# Reading a Nanobody Interface on a Bacterial Thioredoxin-like Fold Domain

The target is a thioredoxin-like fold domain-containing protein from bacteria, and the binder is a nanobody.

Target sequence: MQIKVIGTGCDKCDKLYGNTQEALTELGIEAQLEKVEDLLEIVKLGVMTSPSLMIDGKLVVSGQVVSKDKIKKLLRP

Starting nanobody sequence: QVQLVESGGGLVQAGGSLRLSCAASGFTFSKGQFAWYRQAPGKEREWVAAIGRNPDDTKYADSVKGRFTISRDNAKNTVYLQMNSLKPEDTAVYYCYVLSGSYYWGQGTQVTVSA

Predicted structure:
């Protein structure tokens, strides 16, 4: 499972990253979690919003911060 | 208040050139990472070119490589898109985009390339 938190230099970006990390820990899910901040890389992902969350190449959160509990639901279909 | 204002669009014959400008205000320009996107009628907005905080850090969509050049002038708070060898397929509204903490769009400028 590859997870990308997309965004740069903002409190919302940091919060989405932290909430994602906590959700993974609480569910016991081992995933590759990375923060993507460089616009040159972000455009290649096809993402136009920040902060955003991508799970296995699918954009699941666009342009907002969501709670740890909402992220848990996104991780468990 | 962040503002991006595009200019330089218009009607041009195929094979011609245009230079678009994006005047930026309301944030520290040197911290911005910029891109140009375009949207043709009935199609999704697509990425065209991007430029990082370092003016040498540029990337282009395959469809425009070798024809378009993105640049920035930090002294004038302006980003440019030089468009050469224009094709009818380049007809679209062109939007300036900036990522600087949050993300922001300009209002767009129309480019029309006639056969």
């Amino acid at each position: 499972m590859q997870i990308k938190v997309i965004g740069t230099g903002c409190d919302k970006c940091d919060k989405l990253y932290g909430n994602t990390q906590e959700a993974l820990t609480e569910l016991g899910i081992e995933a590759q979690l990375e923060k993507v901040e460089d616009l040159l890389e972000i455009v290649k992902l096809g993402v136009m919003t920040s902060p955003s969350l991508m799970i296995d190449g699918k954009l699941v959160v666009s342009g907002q911060v969501v709670s740890k509990d909402k992220i848990k639901k996104l991780l468990r279909p | 208040q962040v503002q991006l204002v595009e200019s330089g669009g218009g009607l041009v014959q195929a094979g011609g050139s245009l230079r678009l400008s994006c005047a930026a205000s309301g944030f520290t320009f040197s911290k911005g990472q910029f891109a140009w996107y375009r949207q043709a009628p009935g199609k999704e907005r697509e990425w065209v070119a991007a430029i990082g905080r370092n003016p040498d850090d540029t990337k282009y969509a395959d469809s425009v490589k070798g024809r378009f050049t993105i640049s920035r002038d930090n002294a004038k708070n302006t980003v440019y898109l030089q468009m050469n060898s224009l094709k009818p397929e380049d007809t679209a509204v062109y939007y300036c985009y900036v990522l600087s903490g949050s993300y922001y769009w300009g209002q767009g400028t129309q480019v029309t390339v006639s056969a």

Every structure here is a computed model, and every verdict on binding comes from a predicted interface score, not from a measurement.

## 1. Leu99→Ile

The first candidate changes Leu99, in the nanobody's CDR3. In the starting design, which is the best design so far, this side chain packs against the target's Thr8. The mutation swaps one hydrophobic residue for another of the same size, moving the branch point closer to the backbone.

With Ile99 in place, the binder is predicted to bind the target much worse, and the starting design stands. The model no longer settles on a reliable placement of the binder, so no new contacts can be read. Size and polarity hardly change, which leaves side-chain shape as the likely, though unproven, reason.

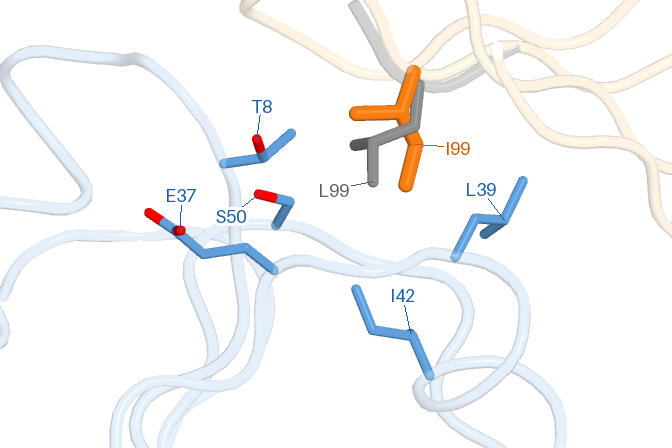
Leu99→Ile near the target's Thr8, Leu39 and Ser50, with the old side chain in gray, the new one in orange and the target's residues in blue; the variant is laid onto the earlier design's pose. In every panel, a dashed line is a polar contact in that particular model; the discussion ignores those that don't recur across predictions.

## 2. Gly101→Tyr

Gly101 also sits in CDR3. Having no side chain, it makes only slight contact with the target's Thr8, Gly9, Cys10 and Ser50. The mutation puts a large aromatic side chain at this close-fitting point.

The mutation is predicted to be strongly affinity-reducing, so Gly101 stays. Once again the model gives no trustworthy pose from which to list contacts for Tyr101. The probable reason is bulk: a residue that already lies against the target as glycine may leave little room for a large ring.

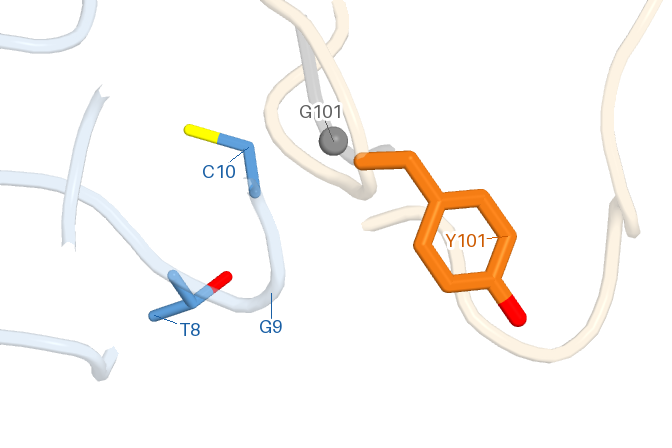
Gly101→Tyr beside the target's Thr8, Gly9 and Cys10.

## 3. Tyr103→Arg

Tyr103, near the end of CDR3, packs on the target's Thr49 and Ser50, two small polar loop residues. The mutation replaces its aromatic ring with a long, flexible, positively charged chain.

The predicted affinity of the Arg103 variant, set against the best design so far, comes out far behind. Tyr103 is kept. The modelled complex loses its definition, and the fate of the arginine cannot be followed. A plausible reading is that the tyrosine's broad aromatic surface matters here, and that arginine does not replace it.

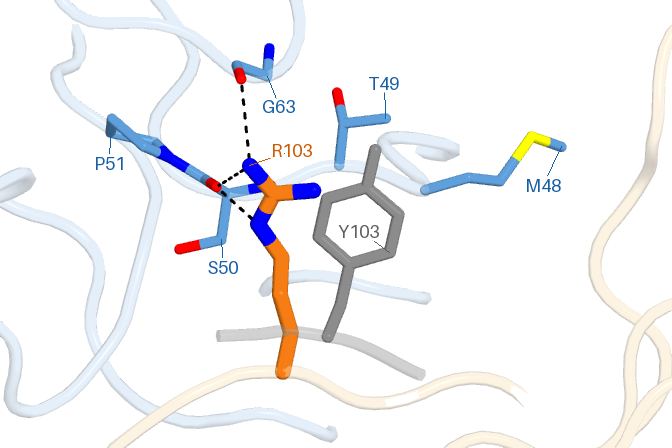
Tyr103→Arg near the target's Met48, Thr49 and Ser50.

## 4. Tyr97→Phe

Tyr97 is a CDR3 residue with two roles. It packs on the target's Leu39 and Met48, and its side chain hydrogen-bonds to the backbone of Met48. Phenylalanine keeps the ring and removes only the hydroxyl group, so this mutation comes close to testing the hydrogen bond alone.

After the change, the binder is predicted to show a large loss in affinity relative to the best design so far, and Tyr97 remains. The model does not place the Phe97 variant with any certainty. Since phenylalanine cannot make the side-chain hydrogen bond, losing that bond is the likeliest cause.

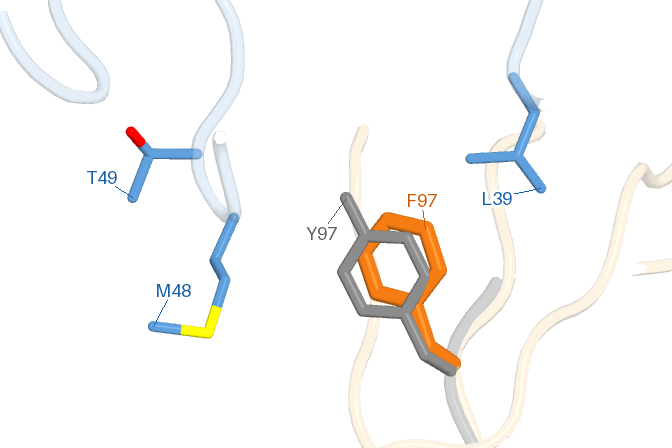
Tyr97→Phe by the target's Leu39, Met48 and Thr49.

## 5. Phe34→Ile

Phe34 lies in CDR1 and only grazes the target's Leu39. The mutation keeps the position hydrophobic but trades a flat aromatic ring for a smaller, branched side chain.

With Ile34 in place, the binder is expected to bind the target much worse, so Phe34 is retained. No dependable pose emerges for the variant. So slight a contact does not explain so large a predicted effect. Phe34 may matter more for supporting the loops around it than for touching the target, but the contacts cannot confirm this.

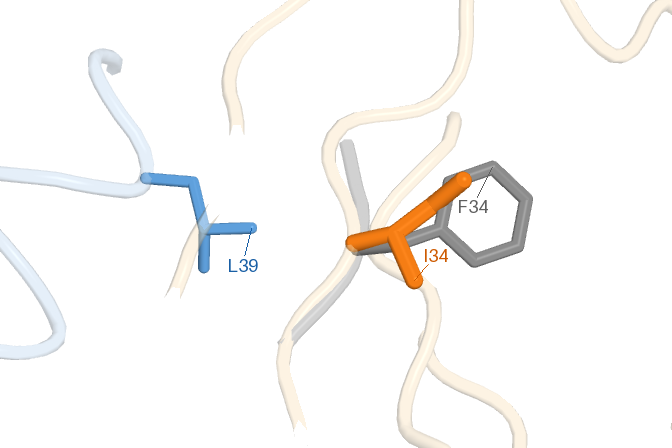
Phe34→Ile near the target's Leu39.

## 6. Ser102→Asp

Ser102 is in CDR3, between Gly101 and Tyr103, and has no lasting contact with the target. The target's Lys12, which is positively charged, lies in the same region. The mutation exchanges a small neutral side chain for a negatively charged one.

The mutation is predicted to be affinity-enhancing. Asp102 is carried forward, and the starting sequence with this one change becomes the best design so far. In the model, Asp102 forms a salt bridge with Lys12. Opposite charges attract, so a previously idle position probably now contributes to the interface.

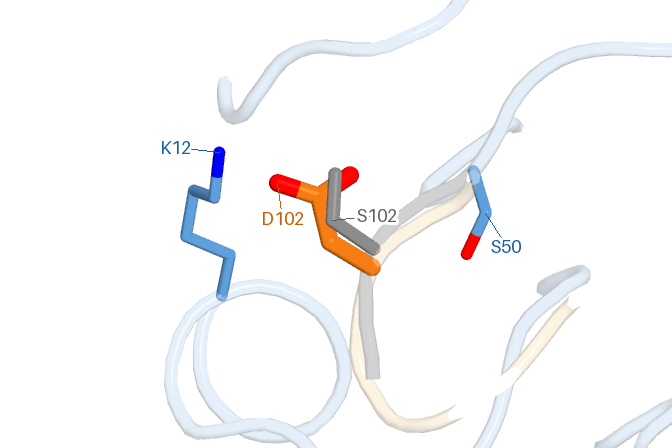
Ser102→Asp with the target's Lys12 and Ser50.

## 7. Tyr97→Ser

This candidate returns to Tyr97, which in the best design so far still packs on the target's Leu39 and Met48 and still hydrogen-bonds to the backbone of Met48. Serine retains a hydroxyl group but has no ring and is much smaller.

The predicted affinity of the Ser97 variant falls far behind that of the best design so far, and the tyrosine stays. Ser97 itself has no steady contact with the target. Its neighbors shift: Leu99 and Tyr103 now pack on Leu39, and the side chain of Tyr103 hydrogen-bonds to the backbone of Val47. These gains apparently do not make up for the missing aromatic side chain.

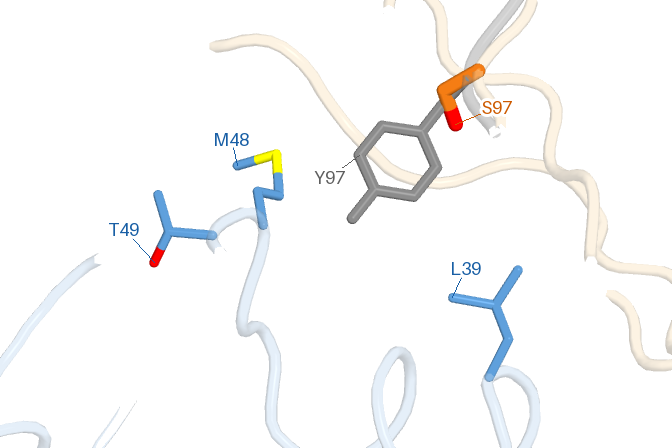
Tyr97→Ser by the target's Leu39, Met48 and Thr49.

## 8. Tyr103→His

Tyr103 packs on the target's Thr49 and Ser50, as before. Histidine is a gentler replacement than arginine, since it is still aromatic, but its ring is smaller and more polar.

The model predicts a large loss in affinity relative to the best design so far, and Tyr103 is kept. The variant's position on the target is too uncertain for its contacts to be described. Taken with the arginine result, this suggests that the position needs the larger ring of tyrosine, not merely some aromatic character.

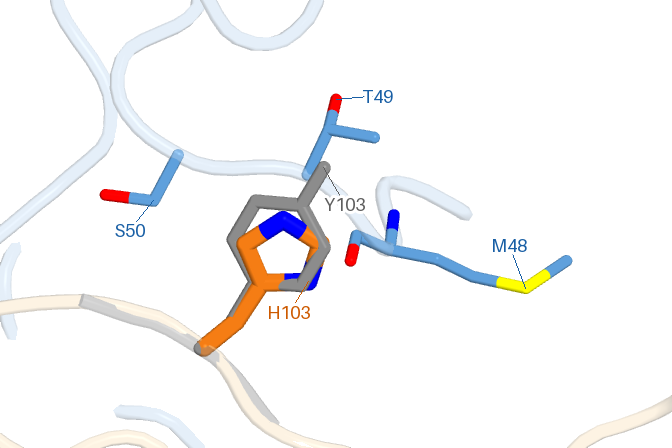
Tyr103→His near the target's Met48, Thr49 and Ser50, with the variant laid onto the earlier design's pose.

## 9. Gln33→Ile

Gln33, in CDR1, packs on the target's Leu39, and its side chain hydrogen-bonds to the backbone of Glu37 and Leu39. Isoleucine can still offer a hydrophobic surface but cannot form hydrogen bonds through its side chain.

The binder carrying Ile33 is predicted to bind the target much worse than before, so Gln33 remains. The model offers no firm pose for it. The likely reason is that backbone groups on the target lose their polar partner, and greater hydrophobicity does not compensate.

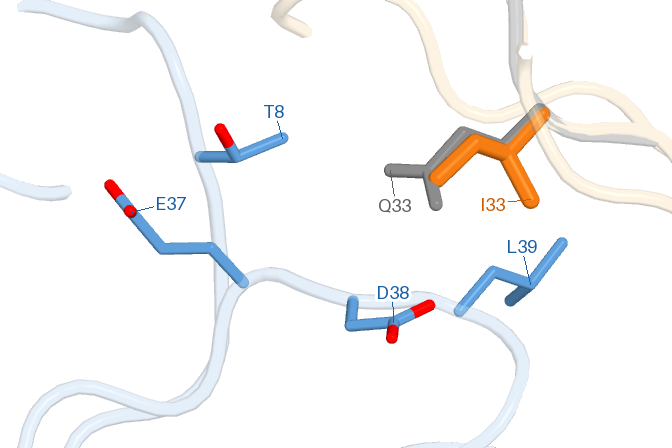
Gln33→Ile beside the target's Glu37, Asp38 and Leu39, with the variant laid onto the earlier design's pose.

## 10. Leu99→Ile, with Asp102 present

The mutation from the first candidate is tried again, this time in a binder that carries Asp102. Leu99 still packs on the target's Thr8, so the question is whether the new salt bridge makes the interface more tolerant of the change.

The mutation is again predicted to be strongly affinity-reducing, and Leu99 stays. As before, the complex is not modelled with confidence. The salt bridge does not rescue the variant, and the shape of the side chain remains the best available, if tentative, explanation.

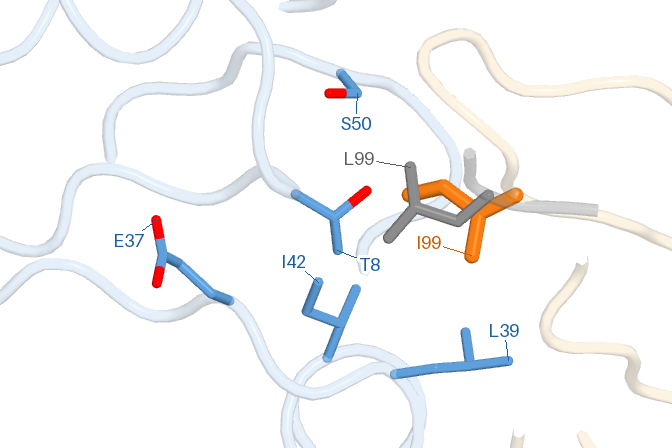
Leu99→Ile in the Asp102 background, near the target's Thr8, Leu39 and Ser50.

## 11. Tyr97→Arg

Tyr97 still combines packing on the target's Leu39 and Met48 with a hydrogen bond to the backbone of Met48. Arginine is long and can form hydrogen bonds, but it carries a positive charge and has no aromatic ring.

Set against the best design so far, the Arg97 variant comes out far behind in predicted affinity. Tyr97 is retained. No pose is secure enough to show where the arginine goes. A charged side chain is probably a poor match for the hydrophobic Leu39 and Met48.

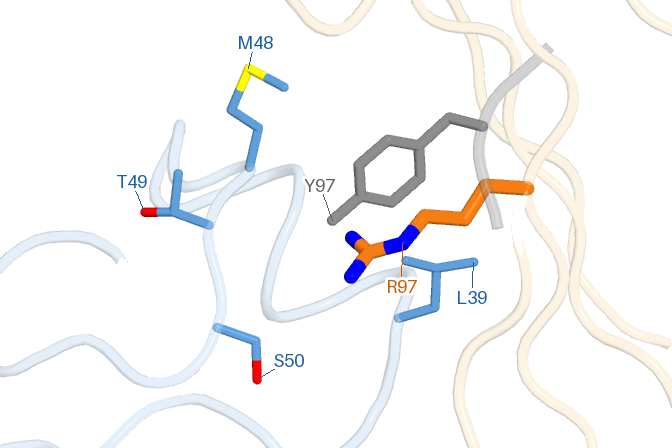
Tyr97→Arg by the target's Leu39, Met48 and Thr49.

## 12. Asp102→Lys

Asp102, carried forward earlier, forms a salt bridge with the target's Lys12. This mutation reverses the charge at the position, so that a lysine on the binder would face a lysine on the target.

After the reversal, the binder is predicted to show a large loss in affinity against the best design so far, and Asp102 remains. The model cannot place the variant reliably. Repulsion between like charges is the natural inference, and it agrees with the gain seen when Asp102 was introduced.

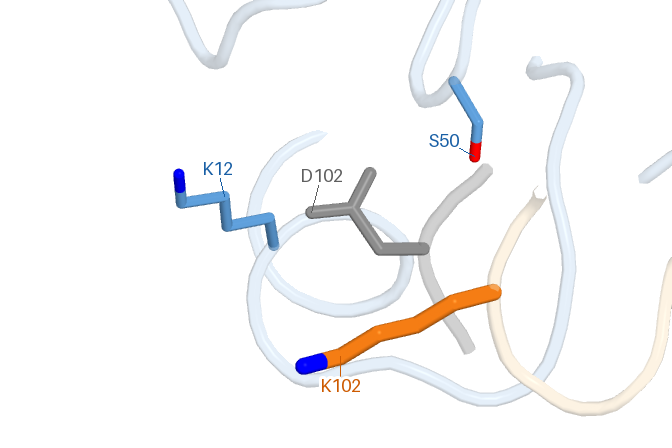
Asp102→Lys with the target's Lys12 and Ser50.

## 13. Lys59→Thr

Lys59, in CDR2, packs on the target's Leu40 and Lys44. Its positive charge also lies close to that of Lys44. Threonine is shorter and uncharged.

With Thr59 in place, the binder is predicted to bind the target better. Thr59 joins Asp102 in the best design so far. The new residue still packs on Leu40 and Lys44, while the side chain of the binder's Trp47 gains a hydrogen bond to the backbone of Val43. Relief from the like-charge pairing probably helps, with the packing preserved.

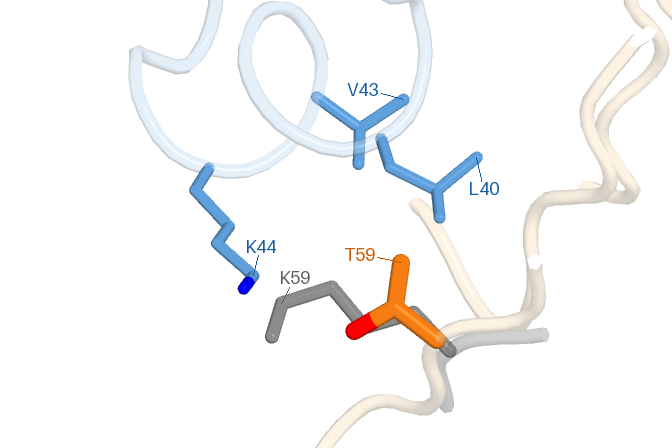
Lys59→Thr near the target's Leu40, Val43 and Lys44.

## 14. Gly52→Asn

Gly52, also in CDR2, makes only slight contact with the target's Leu40. The mutation adds a modest polar side chain in the neighborhood of the target's Asp38.

The mutation is predicted to be affinity-enhancing. Asn52 is carried forward alongside Asp102 and Thr59. In the model it hydrogen-bonds to Asp38 and packs on Leu40. The likely benefit is that a neutral, polar side chain can satisfy the acidic residue while adding contact surface.

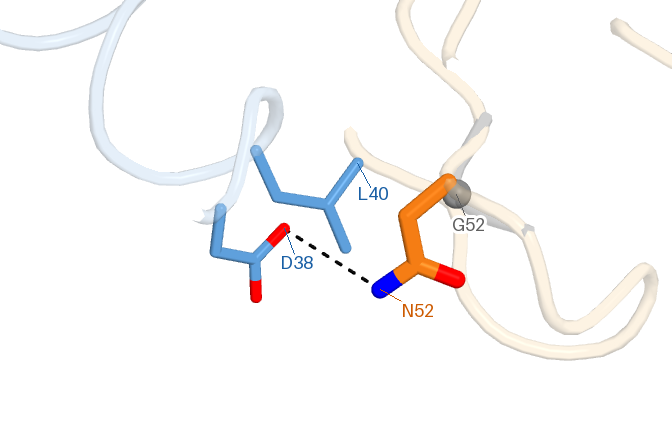
Gly52→Asn with the target's Asp38 and Leu40.

## 15. Tyr97→Ile

Tyr97 keeps its packing on the target's Leu39 and Met48 and its hydrogen bond to the backbone of Met48. Isoleucine suits hydrophobic neighbors but has neither ring nor hydroxyl.

The Ile97 variant's predicted affinity lands far behind that of the best design so far, and Tyr97 stays. Ile97 makes only slight contact with Leu39, although the binder's Tyr103 now packs on Met48. Hydrophobic character alone seems insufficient here.

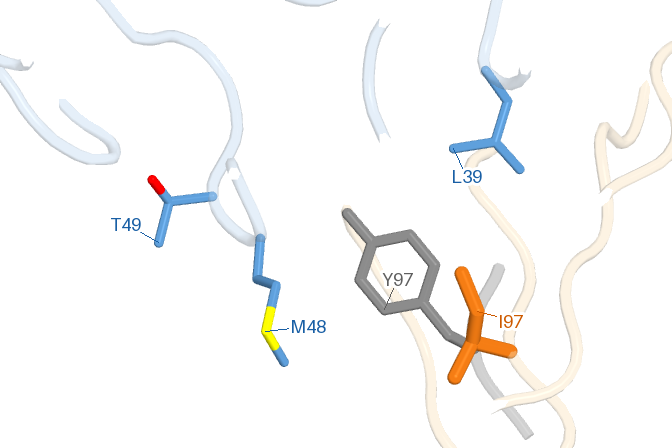
Tyr97→Ile by the target's Leu39, Met48 and Thr49.

## 16. Gln33→Asn

Gln33 still packs on the target's Leu39 and hydrogen-bonds to the backbone of Glu37 and Leu39. Asparagine has the same amide group on a shorter side chain.

The change is predicted to bring a loss in affinity relative to the best design so far, and Gln33 is kept. Asn33 still packs on Leu39 but loses both hydrogen bonds, probably because it is shorter. Elsewhere, Trp47 packs on Lys44, Ala50 packs on Leu39, and the backbone of Gly101 hydrogen-bonds to Thr8, while Tyr97 no longer packs on Leu39.

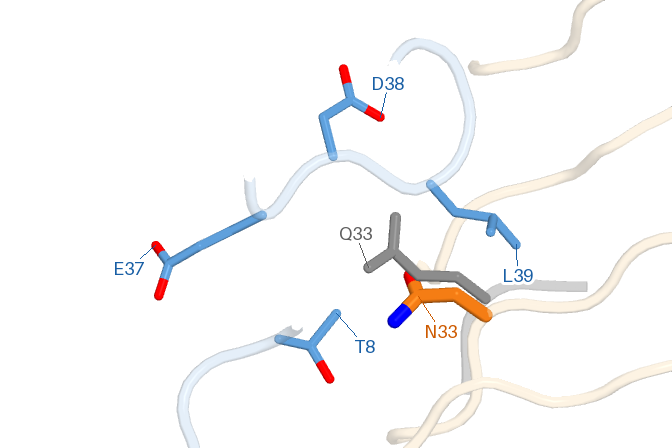
Gln33→Asn beside the target's Thr8, Glu37, Asp38 and Leu39.

## The final design

The overall best is the starting nanobody with Ser102→Asp, Lys59→Thr and Gly52→Asn. It is predicted to bind far better than the starting design.

Final nanobody sequence: QVQLVESGGGLVQAGGSLRLSCAASGFTFSKGQFAWYRQAPGKEREWVAAINRNPDDTTYADSVKGRFTISRDNAKNTVYLQMNSLKPEDTAVYYCYVLSGDYYWGQGTQVTVSA

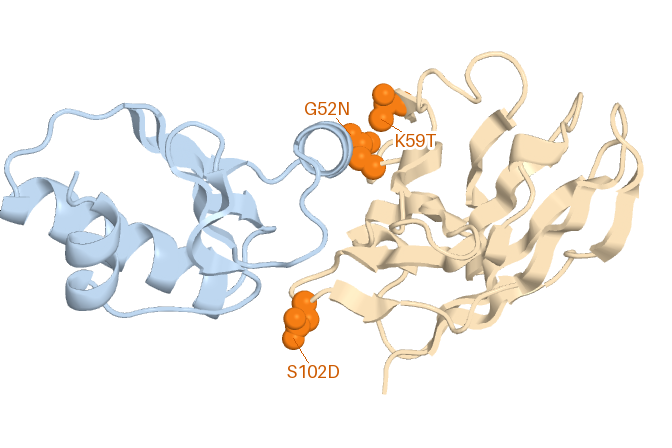
The whole final complex, with the target in pale blue, the binder in pale orange and the side chains that differ from the start as orange spheres.

## What this target wants from a binder

The predictions favor a hydrophobic and aromatic core with well-matched polar contacts around it. At position 97, they favor tyrosine: it packs on the target's Leu39 and Met48 and hydrogen-bonds to the Met48 backbone. Phenylalanine, serine, arginine and isoleucine all fare far worse, so ring and hydroxyl both appear to matter. Position 103 also favors tyrosine, against Thr49 and Ser50, over arginine or histidine.

Position 33 favors a side chain long enough to hydrogen-bond to the backbone of Glu37 and Leu39. Glutamine does this, asparagine falls short, and isoleucine does worse still. Leucine is preferred to isoleucine at 99, and phenylalanine to isoleucine at 34, though the contacts explain neither preference well. Glycine at 101 is favored over tyrosine, which argues against bulk there.

Charge should complement the target. Position 102 favors a negative side chain facing Lys12, and a positive one is best avoided. At 59, small, uncharged threonine is favored over lysine near Lys44. At 52, asparagine is favored over glycine because it can reach Asp38 and Leu40. Each of these lessons rests on few substitutions, and only experiment can show whether the final design binds.